# Editing a helical minibinder against a DUF86 protein

The target was a DUF86 domain-containing protein from Halanaerobiales, possibly just one domain of it.

Target sequence: MGLNKDRIESKIIYIKENIKKLQKFQEISQDEFVADYRNYDAAKYNLQASIEALIDISNHIISRENLGVPETNAESFKILAQNGIISEDKLTIFTAMARFRNKVVHLYDEIDNAEIYRIITEHLEDFDYFIKQIFNRYF

Starting minibinder, 68 residues: NNEERLEFRKRILKKLIEEYKEIKEKGEDTDDILSKIKIVIELYTEFFGGEVKEEIEELKKEVEKILQ

Co-folded model of the target and the binder:
């Protein structure tokens, strides 16, 4: 039972679509971003959906390559790092993504919108890093 | 193996092109599917340009003809 490459690529395309939407917020100031609920609500959704897609790709690979059984989303990224699929150097960042996704799902109204803007301006390239690793290894 | 990787990429793009044709035939808005096709071409160009660049350029030309 091998990897479902069509499923993985569909999720990668979905992530790229969401990242393009998020990149548009890089064109406005932080003050402008936080002033409109439509900005930060869209950003929260697109970030959550993109992180969930990273986790889905990770869990698919772990299951199909029989690399273990993660009990948490952060463990999924740890298993990928332990198997050389993503760099150990990046594990802290992807663990933080899993924590952020949990916060969006469970503590939506408590998220600092300036933190959202900082993620958009500083960490979108981490999604491209993950995509590059998956593509180079499996495609 | 480059042949297998290329055929997989061609299959994905062909699926999207078929979806475009169906949406267009129904008279529905094609903006979303066209955006997705552009993203797929960018993805393939960005990550596979050195090894399969010529094949990707041929696919890009094929898409351009269809979108005329």
């Amino acid at each position: 039972m091998g990897l479902n490459k069509d499923r993985i690529e569909s999720k990668i395309i979905y992530i790229k679509e969401n990242i393009k939407k998020l990149q548009k917020f890089q064109e406005i100031s932080q003050d402008e971003f936080v002033a409109d609920y439509r900005n930060y609500d869209a950003a929260k959704y697109n970030l959550q959906a993109s992180i969930e897609a990273l986790i889905d790709i990770s869990n698919h690979i772990i299951s199909r390559e029989n690399l273990g059984v993660p009990e948490t989303n952060a463990e999924s990224f740890k298993i990928l790092a332990q198997n050389g699929i993503i760099s150990e150097d990046k594990l802290t960042i992807f663990t933080a993504m899993a924590r952020f996704r949990n916060k969006v799902v469970h503590l939506y109204d408590e998220i600092d919108n300036a933190e959202i803007y900082r993620i958009i301006t500083e960490h979108l390239e981490d999604f491209d890093y993950f995509i590059k690793q998956i593509f180079n290894r499996y495609f | 193996n480059n042949e297998e990787r290329l055929e997989f990429r061609k299959r994905i793009l062909k699926k999207l092109i078929e979806e475009y044709k169906e949406i267009k035939e129904k008279g529905e808005d094609t903006d979303d599917i066209l955006s997705k096709i552009k993203i797929v071409i960018e993805l393939y160009t960005e990550f596979f340009g050195g090894e399969v660049k010529e094949e990707i350029e041929e696919l890009k030309k094929e898409v351009e003809k269809i979108l005329q």

The site spanned two mostly helical stretches of the target, K5 to K20 and D128 to the terminal F139. All structures were computed, and the effect of each edit was deduced from how a prediction model rated the interface, not from measurement. Each design was made from the best one so far, the incumbent, and compared with it. Edited positions always belong to the binder.

## The two helices and the N-terminal loop

The first design made R5→K in helix 1. The starting binder had no reliable placement on the target, so the arginine had no assignable contacts. The ranking hardly moved, the placement remained uncertain, and the edit was not kept.

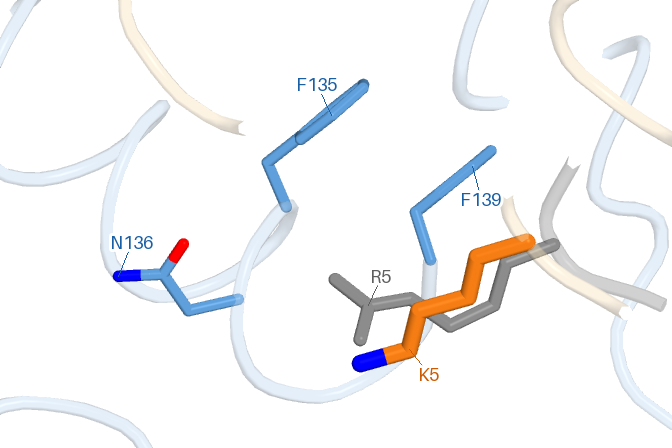
Binder R5→K near target F135, N136 and F139, with the old side chain gray, the new one orange and target residues blue. Throughout, dashed lines are the polar contacts of just the one model drawn; some don't hold up in repeat predictions, and the text doesn't count them.

Y44→M replaced an aromatic residue in helix 2, again with no known partners. It ranked worse. Methionine lacks both ring and hydroxyl, but without a dependable pose neither loss could be blamed.

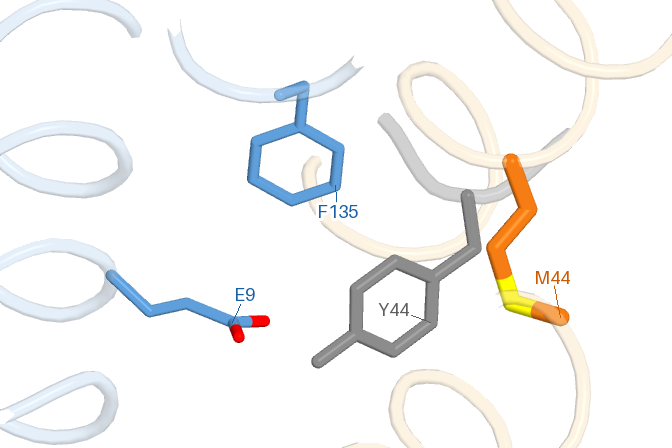
Binder Y44→M with target E9 and F135.

L43→I moved a side-chain branch closer to the backbone of helix 2, where contacts were also undefined. The calculation showed no real preference. The binder still had no settled position, and leucine stayed.

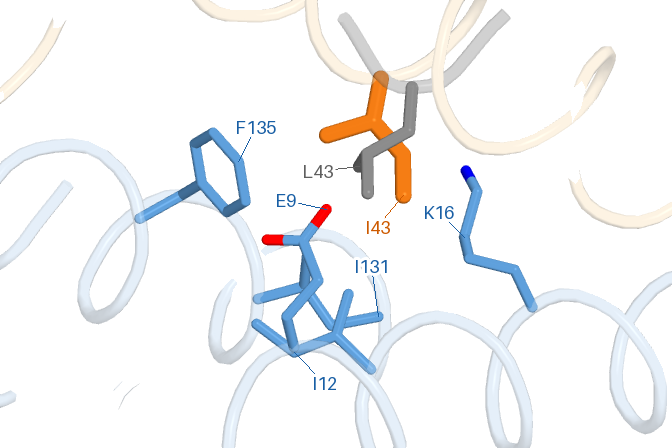
Binder L43→I with target E9, I12, K16, I131 and F135.

E4→S changed the N-terminal loop of that same unplaced binder. The modelled interaction got stronger, and this design became the incumbent, with a pose clear enough to interpret. S4 itself made no consistent target contact, so contacts did not explain the gain. Serine may have helped cap helix 1, or removing a negative charge may have eased the approach to target D6 and E9.

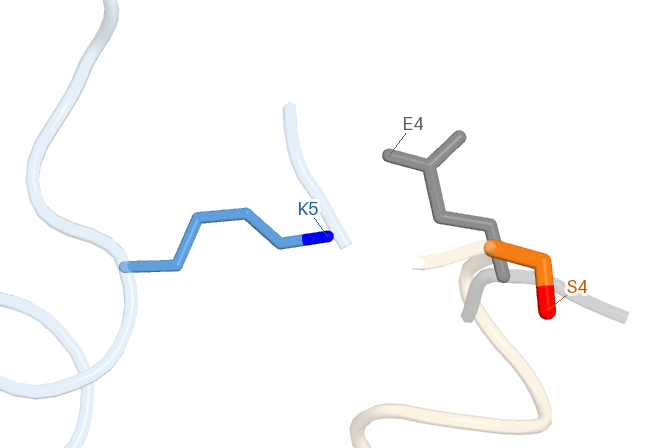
Binder E4→S with target K5.

## Side chains facing the site

F47→I altered a helix 2 ring that rested against target K132 and F135. The design was inferior by the score and had no reliable pose. Isoleucine probably could not cover the lysine's hydrocarbon stem and the neighboring ring as a flat aromatic could.

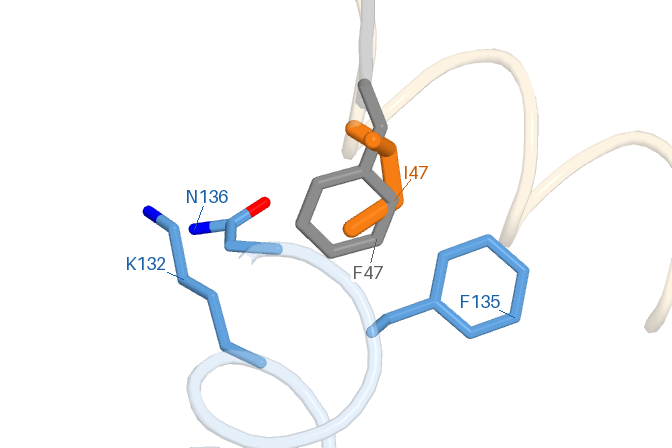
Binder F47→I with target K132, F135 and N136.

R11→K, in helix 1, changed the residue forming a salt bridge with target D6. It was predicted to diminish binding, and the placement became uncertain. Since the charge was preserved, arginine's reach or its ability to donate paired hydrogen bonds may have mattered.

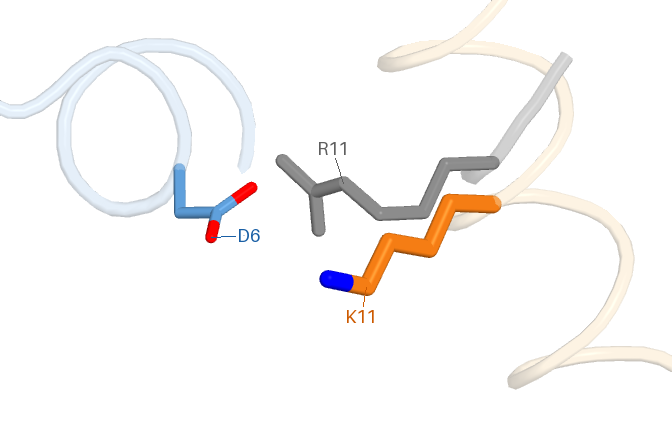
Binder R11→K with target D6.

The next design combined F8→R and I39→D. Binder F8 had lain against target K5, D6, E9 and F139, and binder I39 against target I13, K16 and E17. It ranked far worse, with no defined docking. Both edits put charge into packing positions, and aspartate might have been repelled by target E17, but their effects could not be separated.

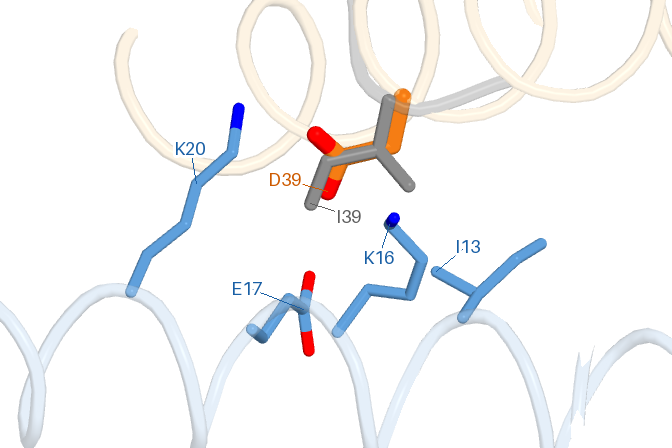
Binder I39→D laid onto the earlier design's pose, with target I13, K16, E17 and K20.

I12→R came with K36→Y. Binder I12 had only grazed target D6 and E9, while binder K36 brushed target I13 and E17. The calculation disfavored the pair and gave no trustworthy pose. Such light contacts explained little, though either bulkier residue might have crowded the interface or disturbed the binder's fold.

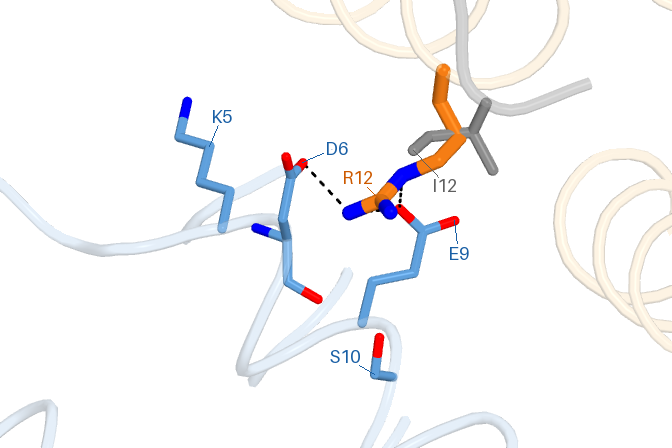
Binder I12→R with target K5, D6, E9 and S10.

E3→D and I39→M changed a loop residue just reaching target K5 and the isoleucine seated on target I13, K16 and E17. The modelled interaction got much weaker, and the pose was no longer clear. Flexible methionine may have fitted less snugly than isoleucine, although the loop edit could also have contributed.

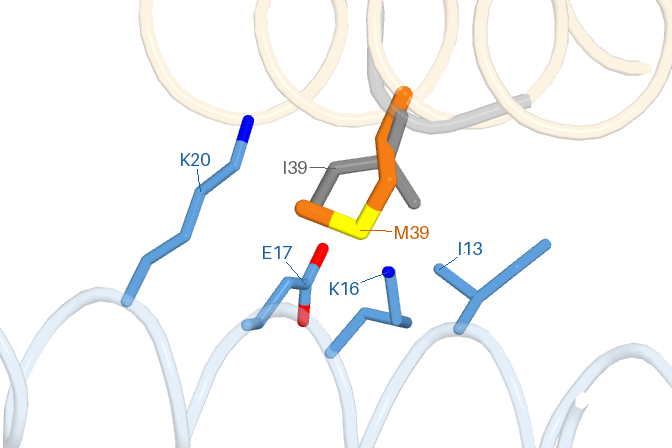
Binder I39→M with target I13, K16, E17 and K20.

R5→K was then paired with R11→F. In the incumbent, binder R5 lay against target F139 and hydrogen-bonded to its backbone, while binder R11 paired with target D6. This design was far inferior by the score and could not be placed reliably. Phenylalanine cannot form a salt bridge, which offered a plausible cause, but neither edit was isolated here.

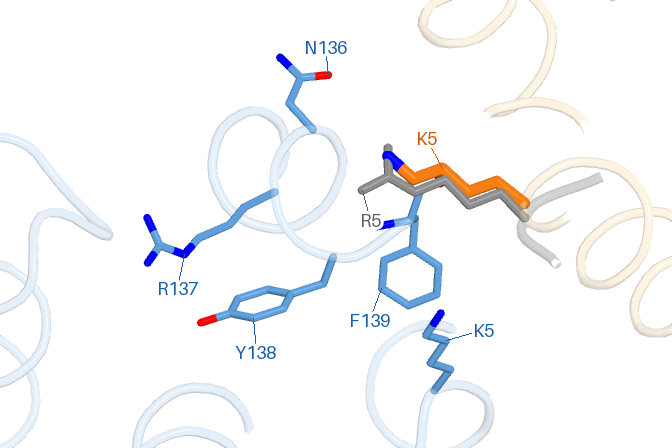
Binder R5→K with target K5, N136, R137, Y138 and F139.

F8→Y added a hydroxyl to the ring lying on target K5, D6, E9 and F139. Predicted binding was essentially unchanged, so F8 was retained. Tyrosine packed against target K5, E9 and F139, and made hydrogen bonds to D6, E9 and the K5 backbone. Those bonds may only have repaid the cost of stripping water from polar groups.

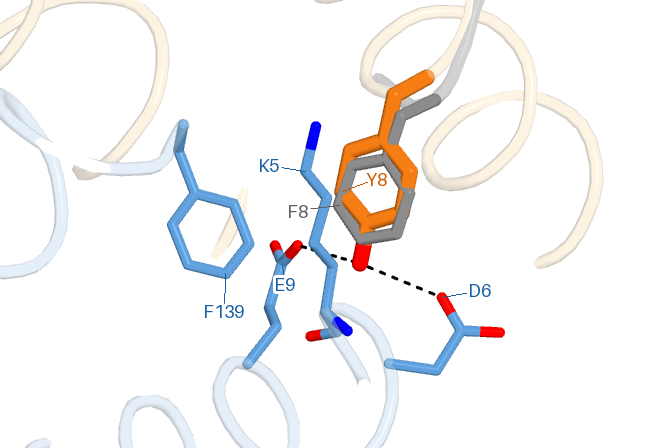
Binder F8→Y with target K5, D6, E9 and F139.

## Helix 2 beside target F135

L43→F enlarged the residue nestled against target I12 and F135. The design ranked far worse and lost its defined position. The ring was probably too bulky or rigid for that space.

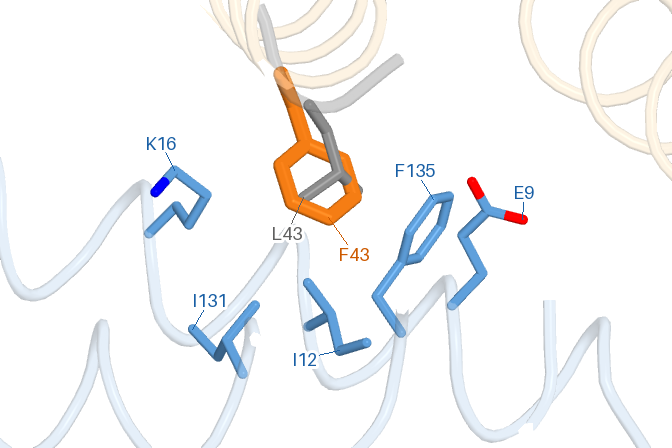
Binder L43→F with target E9, I12, K16, I131 and F135.

L43→D put a short acid in place of the same leucine on target I12 and F135. It was predicted to diminish binding sharply, again leaving no reliable pose. Burying a carboxylate against hydrocarbon is costly. With the phenylalanine result, this suggested that both size and hydrophobicity mattered.

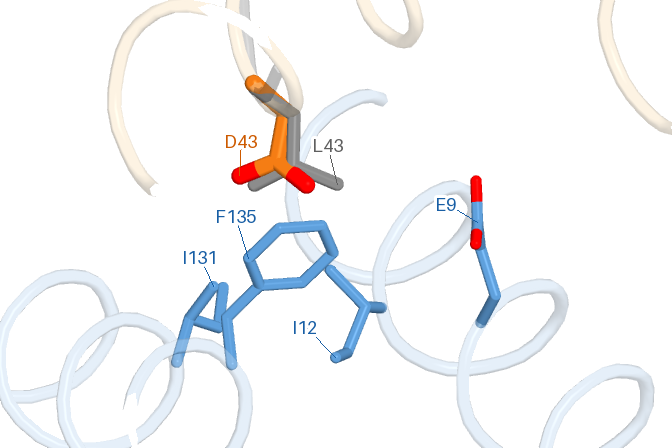
Binder L43→D laid onto the earlier design's pose, with target E9, I12, I131 and F135.

F47→Y added a hydroxyl to the ring contacting target K132 and F135. The calculation favored it, and it joined S4 in the incumbent. Tyrosine kept the same packing partners, so the contacts did not account for the improvement. The hydroxyl may simply have suited the charged surroundings while the ring did the packing.

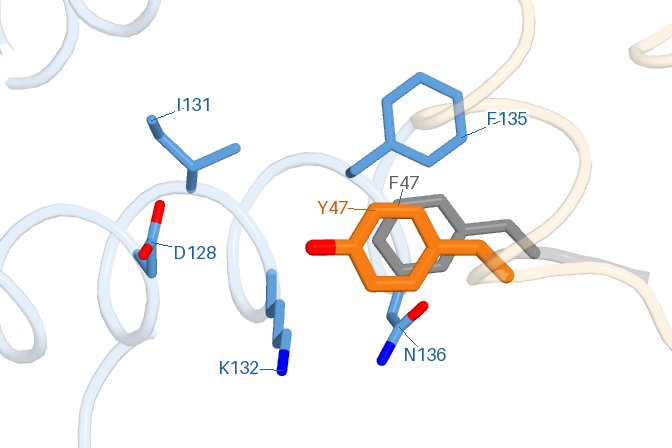
Binder F47→Y with target D128, I131, K132, F135 and N136.

## Helix 1 and the target's two ends

R5→M replaced the arginine that leaned on target F139 and bonded to its backbone. The modelled interaction became far weaker, with no dependable placement. Methionine kept a long side chain but lacked charge and a hydrogen-bond donor, which may have mattered near the target's terminal carboxylate.

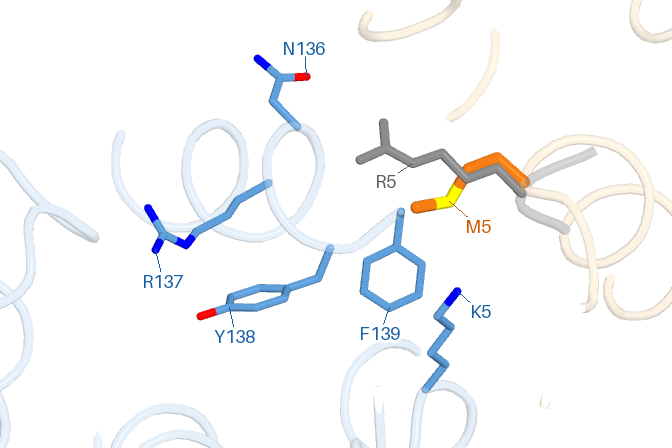
Binder R5→M with target K5, N136, R137, Y138 and F139.

R11→Y exchanged the salt-bridge partner of target D6 for a polar aromatic. It was strongly disfavored, and the docking became ambiguous. A hydroxyl was apparently a poor substitute for a charged group. Like the lysine and phenylalanine variants, this pointed to a preference for arginine itself.

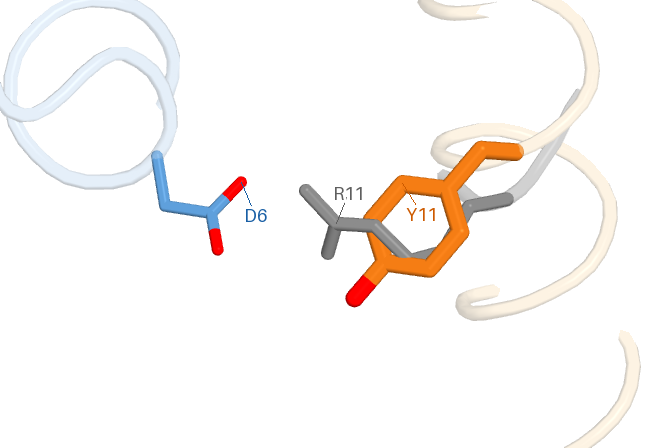
Binder R11→Y with target D6.

## Around the target's C-terminal segment

Another design combined R5→K with F48→I. Binder R5 had packed against and hydrogen-bonded to target F139, whereas binder F48, in the loop after helix 2, had no lasting target contact. The pair was predicted to boost binding greatly, and both edits entered the incumbent.

Binder K5 still lay against target F139, without the hydrogen bond, and I48 now reached target F135. Elsewhere, binder E42 gained a salt bridge with target K16, and binder Y47 gained hydrogen bonds to target K16 and D128. The smaller residue at 48 may have let helix 2 seat more closely. However, F48→I was never tested alone, and R5→K alone had been tried only on the unplaced starting binder, so the credit belonged to the pair.

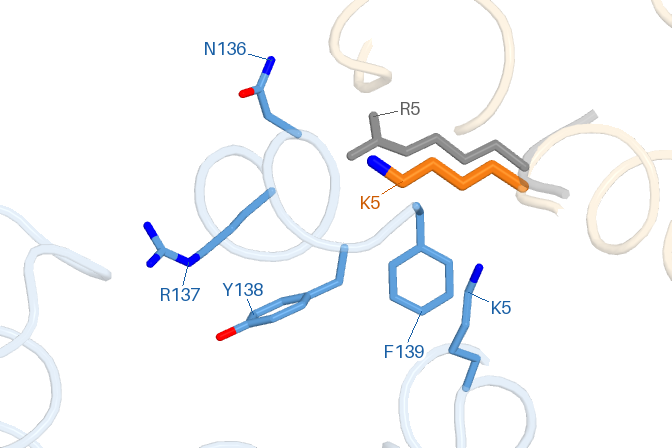
Binder R5→K with target K5, N136, R137, Y138 and F139.

Y47→N changed a residue that now packed on target D128, I131, K132 and F135, hydrogen-bonded to K16 and D128, and made a backbone-to-backbone bond with N136. The design ranked far worse and was discarded. Asparagine only skimmed target K132 and N136. Binder E42 and L43 lost their contacts with target K16, and binder R9 traded its bond to the target F139 backbone for packing on F135. The short amide probably could not fill the ring's place, letting the wider interface shift.

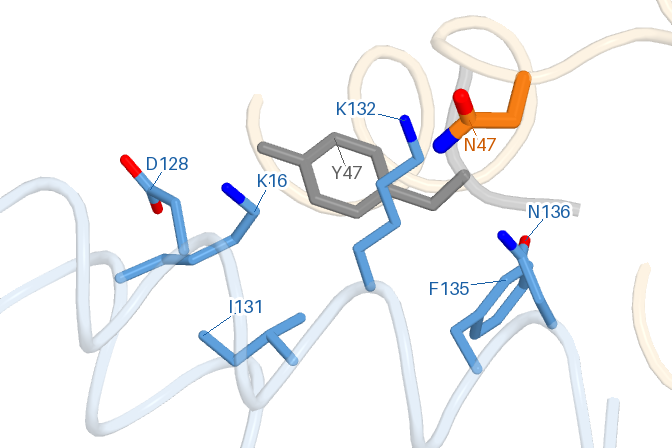
Binder Y47→N with target K16, D128, I131, K132, F135 and N136.

## The resulting complex

The best design overall carried E4→S, R5→K, F47→Y and F48→I. It ranked far better than the start and had a confidently predicted interface.

Final sequence: NNESKLEFRKRILKKLIEEYKEIKEKGEDTDDILSKIKIVIELYTEYIGGEVKEEIEELKKEVEKILQ

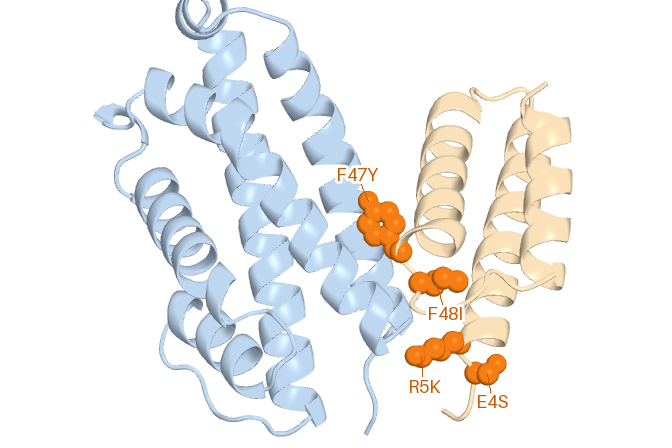
The whole final complex, with the target pale blue, the binder pale orange and side chains that differ from the start as orange spheres.

## What this target wants from a binder

The predictions favored a hydrophobic center around target I12, I13 and F135. On binder helix 2, that meant a medium aliphatic residue at 43, isoleucine at 39, and an aromatic at 47, preferably tyrosine, whose hydroxyl could reach polar partners. Binder Y44 packed on target E9 and F135 and hydrogen-bonded to E9, while I48 also covered F135. Binder K36 and V40 rested on target I13, and binder E42 paired with target K16.

On helix 1, the calculations favored arginine at 11 for target D6, either phenylalanine or tyrosine at 8, and a positive side chain at 5 beside target F139, whose backbone binder R9 held. Serine was preferred to glutamate at binder position 4 despite making no steady contact.

The predictions argued against a ring or acid at binder position 43, a smaller nonaromatic residue at 47, methionine at 5 or 44, and replacing R11 even with lysine. Charge at 8 or 39 and methionine at 39 also looked risky, though that evidence came only from paired edits.